Client: This site on the bacterial tellurite resistance protein TehB homolog mixes methionines, prolines and aromatic rings with lysines and loop backbone. How can a nanobody cover the greasy parts while satisfying the polar ones?

Target: MKNELICYKKMPVWNKDSLPKMFQEKHNTKVGTWGKITVLQGKLKFYVLTEDGDVVSEHIFTAQDDTPFVEPQLWHRVEAASDDLECYLEFYCKKEDYFSKKYNMTPTHSEVKVRWKLFPLVKCWILAVDKDATRSF

Starting nanobody: QVQLVESGGGLVQSGDSLRLSCTASGRISDYFALGWYRQAPGKRRELVADIYDNGSTDYADSVKGRFTISRDNTKDTVYLQMNSLKPEDTAVYYCNADGSGPDYDYWGKGTQVTVSS

Backbone model:
Amino acid sequence: MKNELICYKKMPVWNKDSLPKMFQEKHNTKVGTWGKITVLQGKLKFYVLTEDGDVVSEHIFTAQDDTPFVEPQLWHRVEAASDDLECYLEFYCKKEDYFSKKYNMTPTHSEVKVRWKLFPLVKCWILAVDKDATRSF
Amino acid sequence: QVQLVESGGGLVQSGDSLRLSCTASGRISDYFALGWYRQAPGKRRELVADIYDNGSTDYADSVKGRFTISRDNTKDTVYLQMNSLKPEDTAVYYCNADGSGPDYDYWGKGTQVTVSS
């Protein structure tokens, strides 16, 4: 992926009990919004879904994983796969959209050049993600 | 799209309480998170409190034990009860409704809270 993404919102850490219901049901993001879920401890189960709700693939993420970005409009859901889950969600948009007036009320990260990993059964590409990408760039 | 209107701000003394209200023009149950953020002059906007669609809450460390977020879905209103106010709490307070995306992330115009010593 050649596009630069900027984090425009970072949610607080969630656990098994605070993980919002919307994310545990079939949902997606609008055009122009990528999600990134970071697992800090425990296990998170991630389901890639069709629009009709059929399971395309299942993935378990832990703190050892550099999780792929969730592409805009990808149908998915998540659930805690351990009682000690801690994770957080970030929302990203393209650089040009970030500097539009409607996104800059909640600035978060500096600009990040993103190497993308996507789920195998979606029409996206997978790039190796350097754990130190924000520090080395 | 939803419009959010904050009220309840004002000038108070250290130790006082205030209750902020945020009334939405649409159903607040459509959003995974409702929250209060604040911004002091020359500083970036920071999270104060979130309440999620499962009723769980999250608070900034600086306000834990003093502030309480709550919601009334029948009135489409979000509240922030602020107790034991300190001068450091002085800021414009903004209501937020997040539906997971930039076109679903709505903000009020803010209400000023000023705490004098």
């Amino acid at each position: 992926m050649k596009n630069e993404l900027i984090c425009y919102k970072k949610m607080p850490v969630w656990n098994k009990d605070s993980l919002p219901k919307m994310f545990q049901e079939k949902h997606n993001t609008k055009v122009g919004t990528w999600g990134k879920i970071t697992v800090l401890q425990g296990k998170l189960k991630f389901y890639v879904l069709t629009e009709d709700g059929d399971v395309v693939s299942e993935h378990i993420f832990t703190a050892q994983d550099d999780t792929p970005f969730v592409e805009p409009q990808l149908w998915h859901r998540v659930e805690a796969a351990s009682d000690d889950l801690e994770c957080y969600l970030e929302f990203y948009c393209k650089k040009e959209d970030y500097f539009s007036k409607k996104y800059n009320m909640t600035p978060t990260h500096s600009e990040v050049k993103v190497r993308w990993k996507l789920f195998p059964l979606v029409k996206c590409w997978i790039l190796a993600v350097d754990k130190d990408a924000t520090r080395s760039f | 799209q939803v419009q959010l209107v904050e009220s309840g701000g004002g000038l108070v003394q250290s130790g006082d309480s205030l209750r902020l209200s945020c009334t939405a023009s649409g159903r607040i149950s459509d959003y995974f998170a409702l929250g209060w953020y604040r911004q002091a002059p020359g500083k970036r906007r920071e999270l104060v409190a979130d309440i999620y669609d499962n009723g769980s809450t999250d608070y900034a460390d600086s306000v834990k034990g003093r502030f309480t977020i709550s919601r009334d879905n029948t009135k489409d209103t979000v509240y922030l009860q602020m107790n034991s106010l300190k001068p450091e709490d002085t800021a414009v307070y903004y209501c937020n409704a997040d539906g997971s995306g930039p076109d679903y992330d709505y903000w009020g115009k803010g209400t000023q809270v000023t705490v004098s010593s």

Consultant: Everything said here about binding comes from computed structures and outcomes, with nothing measured. Numbering runs sequentially along each chain, without an antibody scheme. Each step is compared with the reference, meaning the best design so far.

Client: What does P102→W do in the nanobody's CDR3?

Consultant: The variant is predicted to bind much more weakly. The proline rests against target Y8, T33 and Y103, whereas with tryptophan no reliable placement of the nanobody emerges. The large ring may not fit, or the loop may need proline's rigidity.

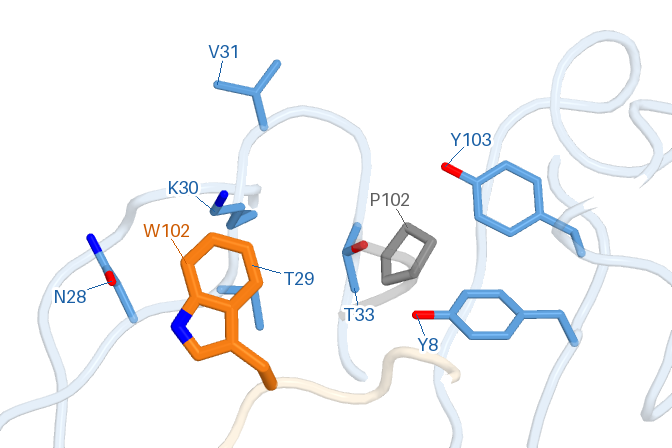
P102→W overlaid on the reference pose near target Y8, T33 and Y103, with the old side chain gray, the new one orange and target residues blue. The close-ups each come from a single predicted structure, whose polar contacts are dashed; the discussion ignores those that don't recur across predictions.

Client: And S100→L, in the same loop?

Consultant: The predicted effect is strongly negative. The serine lies against target F91. Leucine might seem a natural partner for that ring, yet the complex becomes uncertain, suggesting too little room for a branched hydrocarbon.

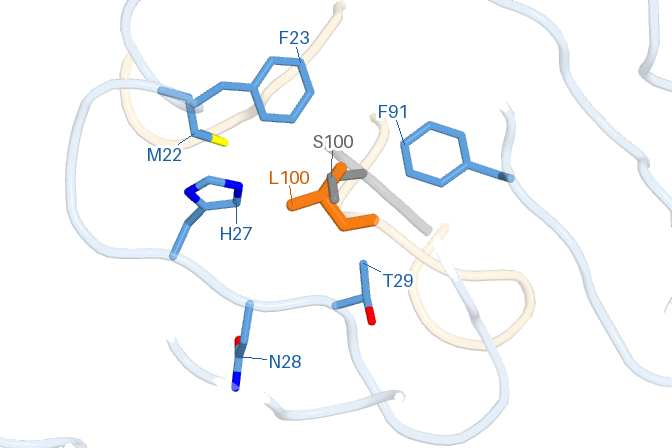
S100→L with target F23, N28 and F91.

Client: What about its neighbour, G101→T?

Consultant: That is expected to hurt badly. The glycine only grazes target Y8 and T33, and the threonine variant has no dependable pose. With so little contact to lose, I suspect the cause is backbone shape, since threonine disfavors turns that glycine makes easily.

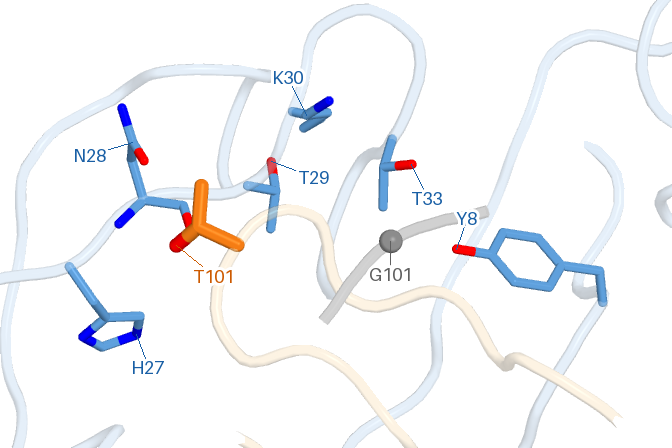
G101→T overlaid on the reference pose near target Y8, K30 and T33.

Client: How does S56→Q fare in CDR2?

Consultant: It is expected to be a far weaker binder. The serine sits against target S18. Glutamine offers longer reach and an amide for hydrogen bonding, but no convincing complex forms in the model, and the old contact does not explain why.

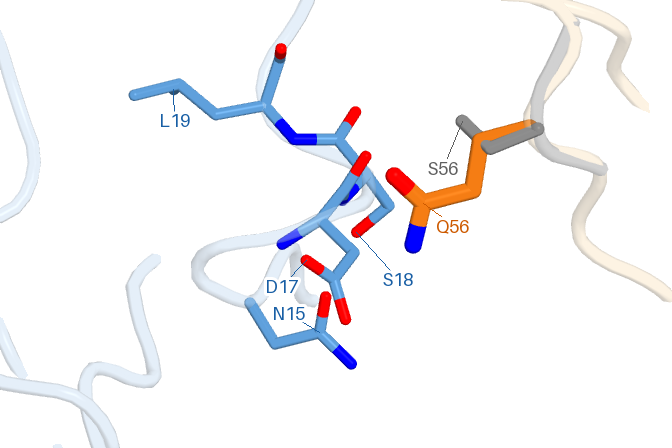
S56→Q overlaid on the reference pose near target D17 and S18.

Client: Take D58→M + S100→K, spanning CDR2 and CDR3.

Consultant: The pair is predicted to be very damaging. Binder D58 touches target P12 and binder S100 touches target F91, but the variant cannot be placed with confidence. Lysine could repeat the crowding suspected for leucine, although the methionine's share is unknown.

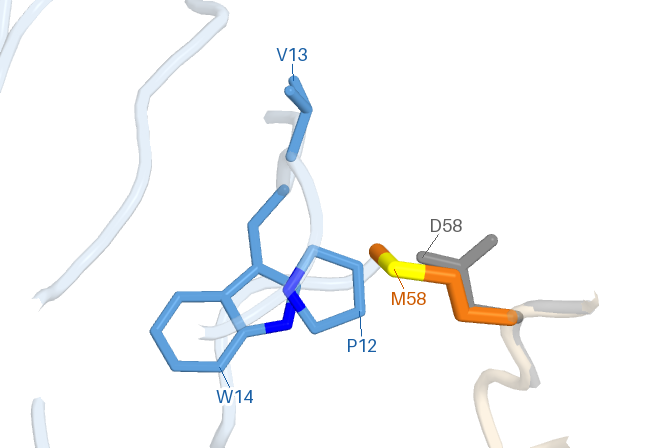
D58→M overlaid on the reference pose near target P12, V13 and W14.

Client: What happens with F32→L + S100→M?

Consultant: Predicted binding is much weaker. Binder F32, in CDR1, nestles among target M11, W14, P20, M22, F23 and F91, and the variant loses any well-defined pose. Leucine may underfill this hydrophobic pocket, while methionine again adds bulk at binder position 100. Either could be responsible.

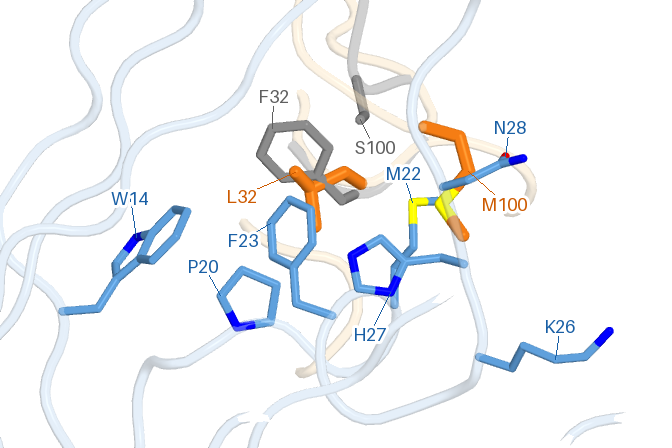
F32→L + S100→M overlaid on the reference pose near target W14, P20, M22 and F23.

Client: And D53→S in CDR2?

Consultant: Its predicted effect is severely negative. The aspartate lies along target P20 and K21 and hydrogen-bonds to the backbone of K21 and M22. With serine, the placement is unreliable. A carboxylate suits the exposed backbone NH groups at the start of a helix, and a short, neutral hydroxyl is probably a poor replacement.

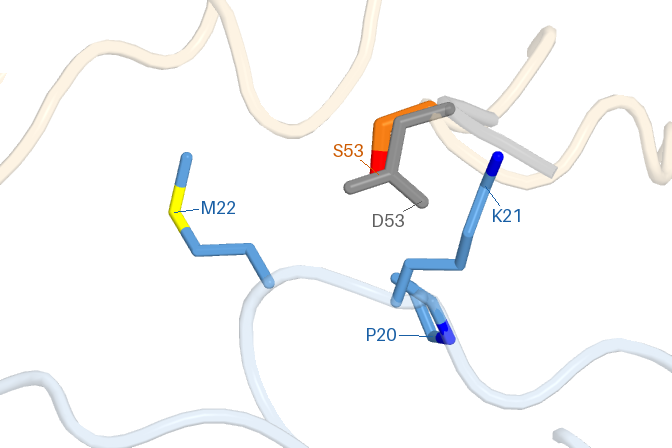
D53→S overlaid on the reference pose near target P20, K21 and M22.

Client: What about S56→H + D58→I, both in CDR2?

Consultant: This variant is predicted to bind more tightly, and it becomes the reference. Where serine met only target S18, histidine also leans on target D17 and hydrogen-bonds to its backbone. Isoleucine keeps the contact with target P12, plausibly suiting that nonpolar ring better than a charged aspartate does.

The pose shifts, costing binder P102 its contact with target Y103 and binder D103 its salt bridge to target K102. Both substitutions carry forward, and neither can be credited alone.

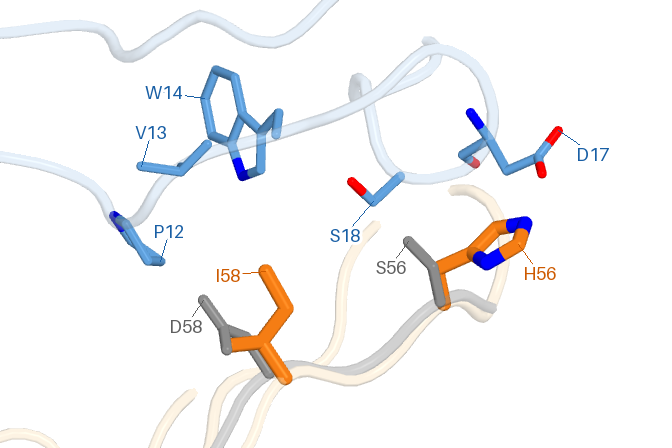
S56→H + D58→I with target P12, D17 and S18.

Client: On that reference, what does F32→R do?

Consultant: It is predicted to be highly damaging. The phenylalanine occupies the pocket around target W14, M22 and F23, and the arginine variant finds no trustworthy arrangement. Burying a positive charge among these hydrophobic side chains is likely to be costly.

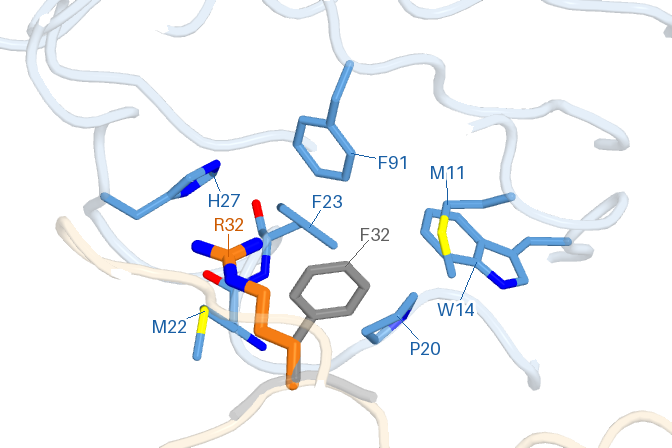
F32→R overlaid on the reference pose near target M11, W14, M22 and F23.

Client: How about G101→Y in CDR3?

Consultant: A much weaker binder is expected. The glycine now just brushes target K30, and tyrosine leaves the binding mode unresolved. As with threonine, the loop may lose flexibility it needs, and the ring also demands space.

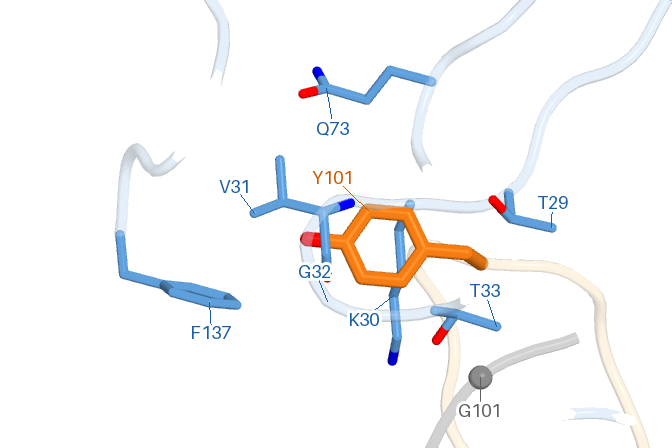
G101→Y overlaid on the reference pose near target T29, K30 and T33.

Client: And F32→Y + G101→D?

Consultant: Together they are expected to hurt. Tyrosine keeps target M11, P20, M22 and F23 but loses W14 and F91, perhaps because its hydroxyl suits the pocket poorly. Aspartate turns glycine's faint contact with target K30 into a salt bridge.

As the pose moves, binder Y52 trades target P20 for S18, and binder D103 hydrogen-bonds to target Y8. Binder L47 leaves target P12, and binder H56 loses its backbone hydrogen bond. The new polar contacts evidently do not compensate, though I cannot divide the blame between the substitutions.

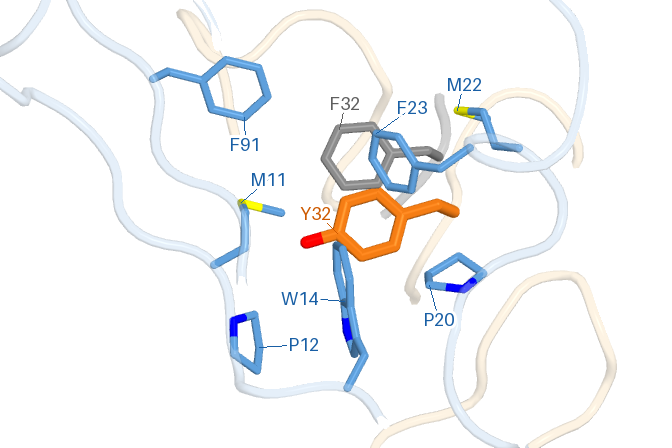
F32→Y with target M11, W14, F23 and F91.

Client: What comes of Y31→D + Y52→R, in CDR1 and CDR2?

Consultant: The predicted effect is strongly negative. Binder Y31 scarcely reaches target M22, but binder Y52 lies against target W14 and P20 and hydrogen-bonds to W14. With both rings replaced by charges, no credible pose remains. Losing Y52 looks the likelier cause, but this step does not isolate it.

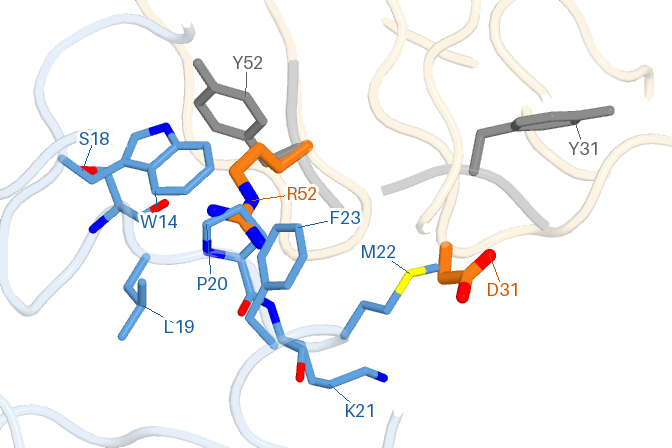
Y31→D + Y52→R overlaid on the reference pose near target W14, P20 and M22.

Client: Suppose the proline moves along CDR3, with G101→P + P102→L.

Consultant: That variant is predicted to bind far more weakly, and its placement is uncertain. In the reference, binder G101 skims target K30, while binder P102 lightly meets target Y8, K30 and T33. Such slight contacts point to a disturbed loop shape, as proline and glycine prefer very different backbone angles.

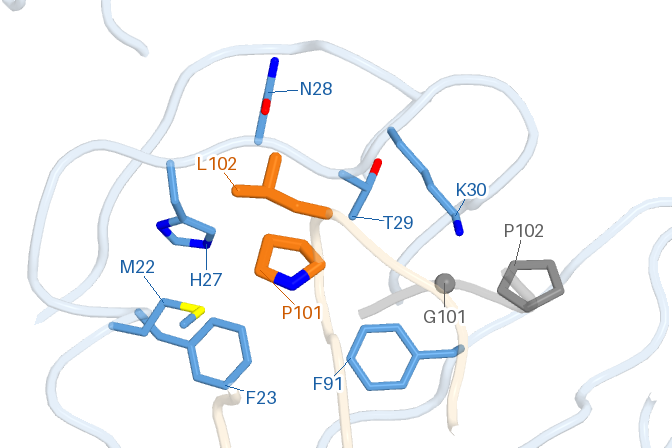
G101→P + P102→L overlaid on the reference pose near target N28, T29 and K30.

Client: What does D30→N do in CDR1?

Consultant: It is predicted to be tolerated, with essentially no change, so the reference stays. Aspartate and asparagine both make only glancing contact with target M22. The charge seems to matter little at this edge of the interface.

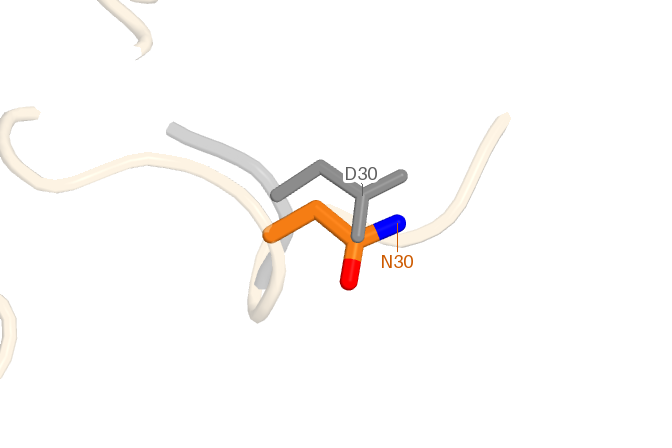
D30→N, with no target residue near enough to be drawn.

Client: And N96→Q, at the base of CDR3?

Consultant: Weaker binding is predicted. Asparagine hydrogen-bonds to target K9, while glutamine holds no steady contact with the target. The pose shifts, separating binder L47 from target P12 and binder H56 from target D17. The amide is the same, so the extra methylene probably misplaces it.

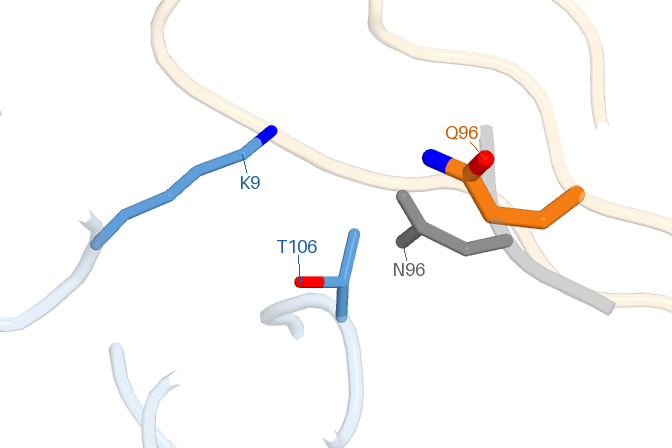
N96→Q with target K9 and T106.

Client: How does H56→N + P102→T fare?

Consultant: It is expected to hurt greatly. The histidine contacts target D17 and S18 and bonds to the D17 backbone, while the proline lightly touches target Y8, K30 and T33. Without them, the model settles on no reliable complex. Less coverage by CDR2, a looser CDR3, or both could explain it.

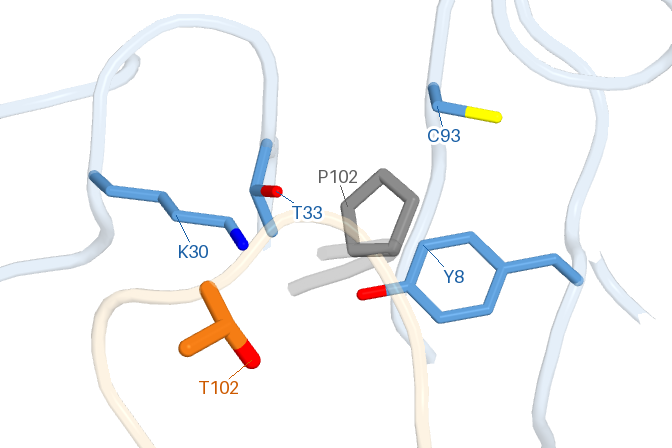
P102→T overlaid on the reference pose near target Y8, K30 and T33.

Client: What about S100→G in CDR3?

Consultant: This is predicted to be advantageous, and it becomes the reference. The serine by now only grazes target N28 and T29. After a shift in pose, glycine lightly meets target K30, T33 and F91. These faint contacts hardly explain the gain. Removing the side chain may let the loop settle better, which fits the losses in variants with leucine, lysine or methionine here.

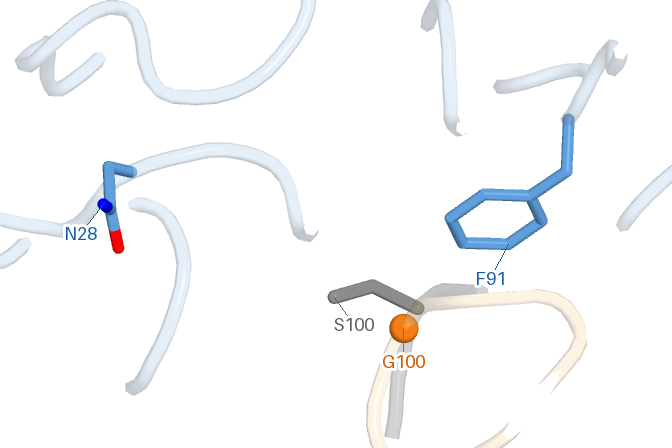
S100→G with target N28 and F91.

Client: Which design comes out best overall?

Consultant: The one carrying S56→H + D58→I + S100→G. It is predicted to bind much more tightly than the starting nanobody, with a confidently modelled interface. Binder P102 again rests against target Y103, and binder H56 still touches target D17 and S18, though without the backbone hydrogen bond.

Final nanobody: QVQLVESGGGLVQSGDSLRLSCTASGRISDYFALGWYRQAPGKRRELVADIYDNGHTIYADSVKGRFTISRDNTKDTVYLQMNSLKPEDTAVYYCNADGGGPDYDYWGKGTQVTVSS

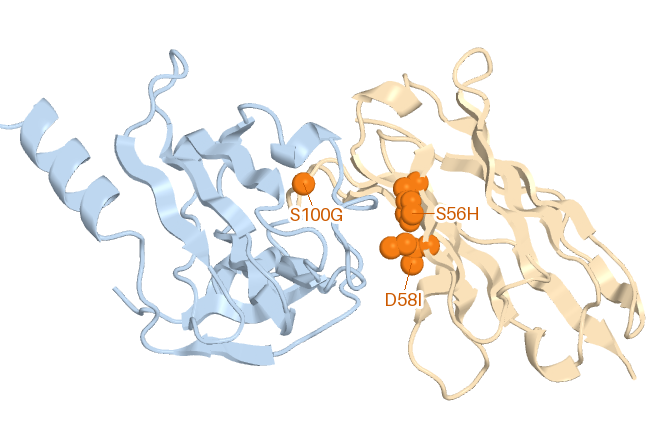
The whole final complex, with the target pale blue, the binder pale orange and side chains that differ from the start as orange spheres.

Client: So what does this target want from a binder?

Consultant: The predictions favor a hydrophobic center with precisely placed polar groups around it. Binder F32 fills the pocket lined by target M11, W14, P20, M22, F23 and F91, and binder Y52 adds a ring and a hydrogen bond at W14. Binder D53 and N54 supply short polar side chains for the target backbone, at K21 and M22 and at D17 and L19 respectively. Binder H56 and I58 are favored as a pair, covering target D17, S18 and P12.

Target K9 is met by the short amide of binder N96 and the carboxylates of binder D98 and D105. In the framework, binder L47 touches target P12, while binder Y37 and W107 lie against target T108. CDR3 does best with glycines at 100 and 101 followed by proline at 102.

The predictions argue against adding bulk to that stretch, putting a charge at binder position 32, replacing binder D53 with serine or lengthening binder N96. They also caution against valuing a new salt bridge when it comes with lost contacts in the hydrophobic center.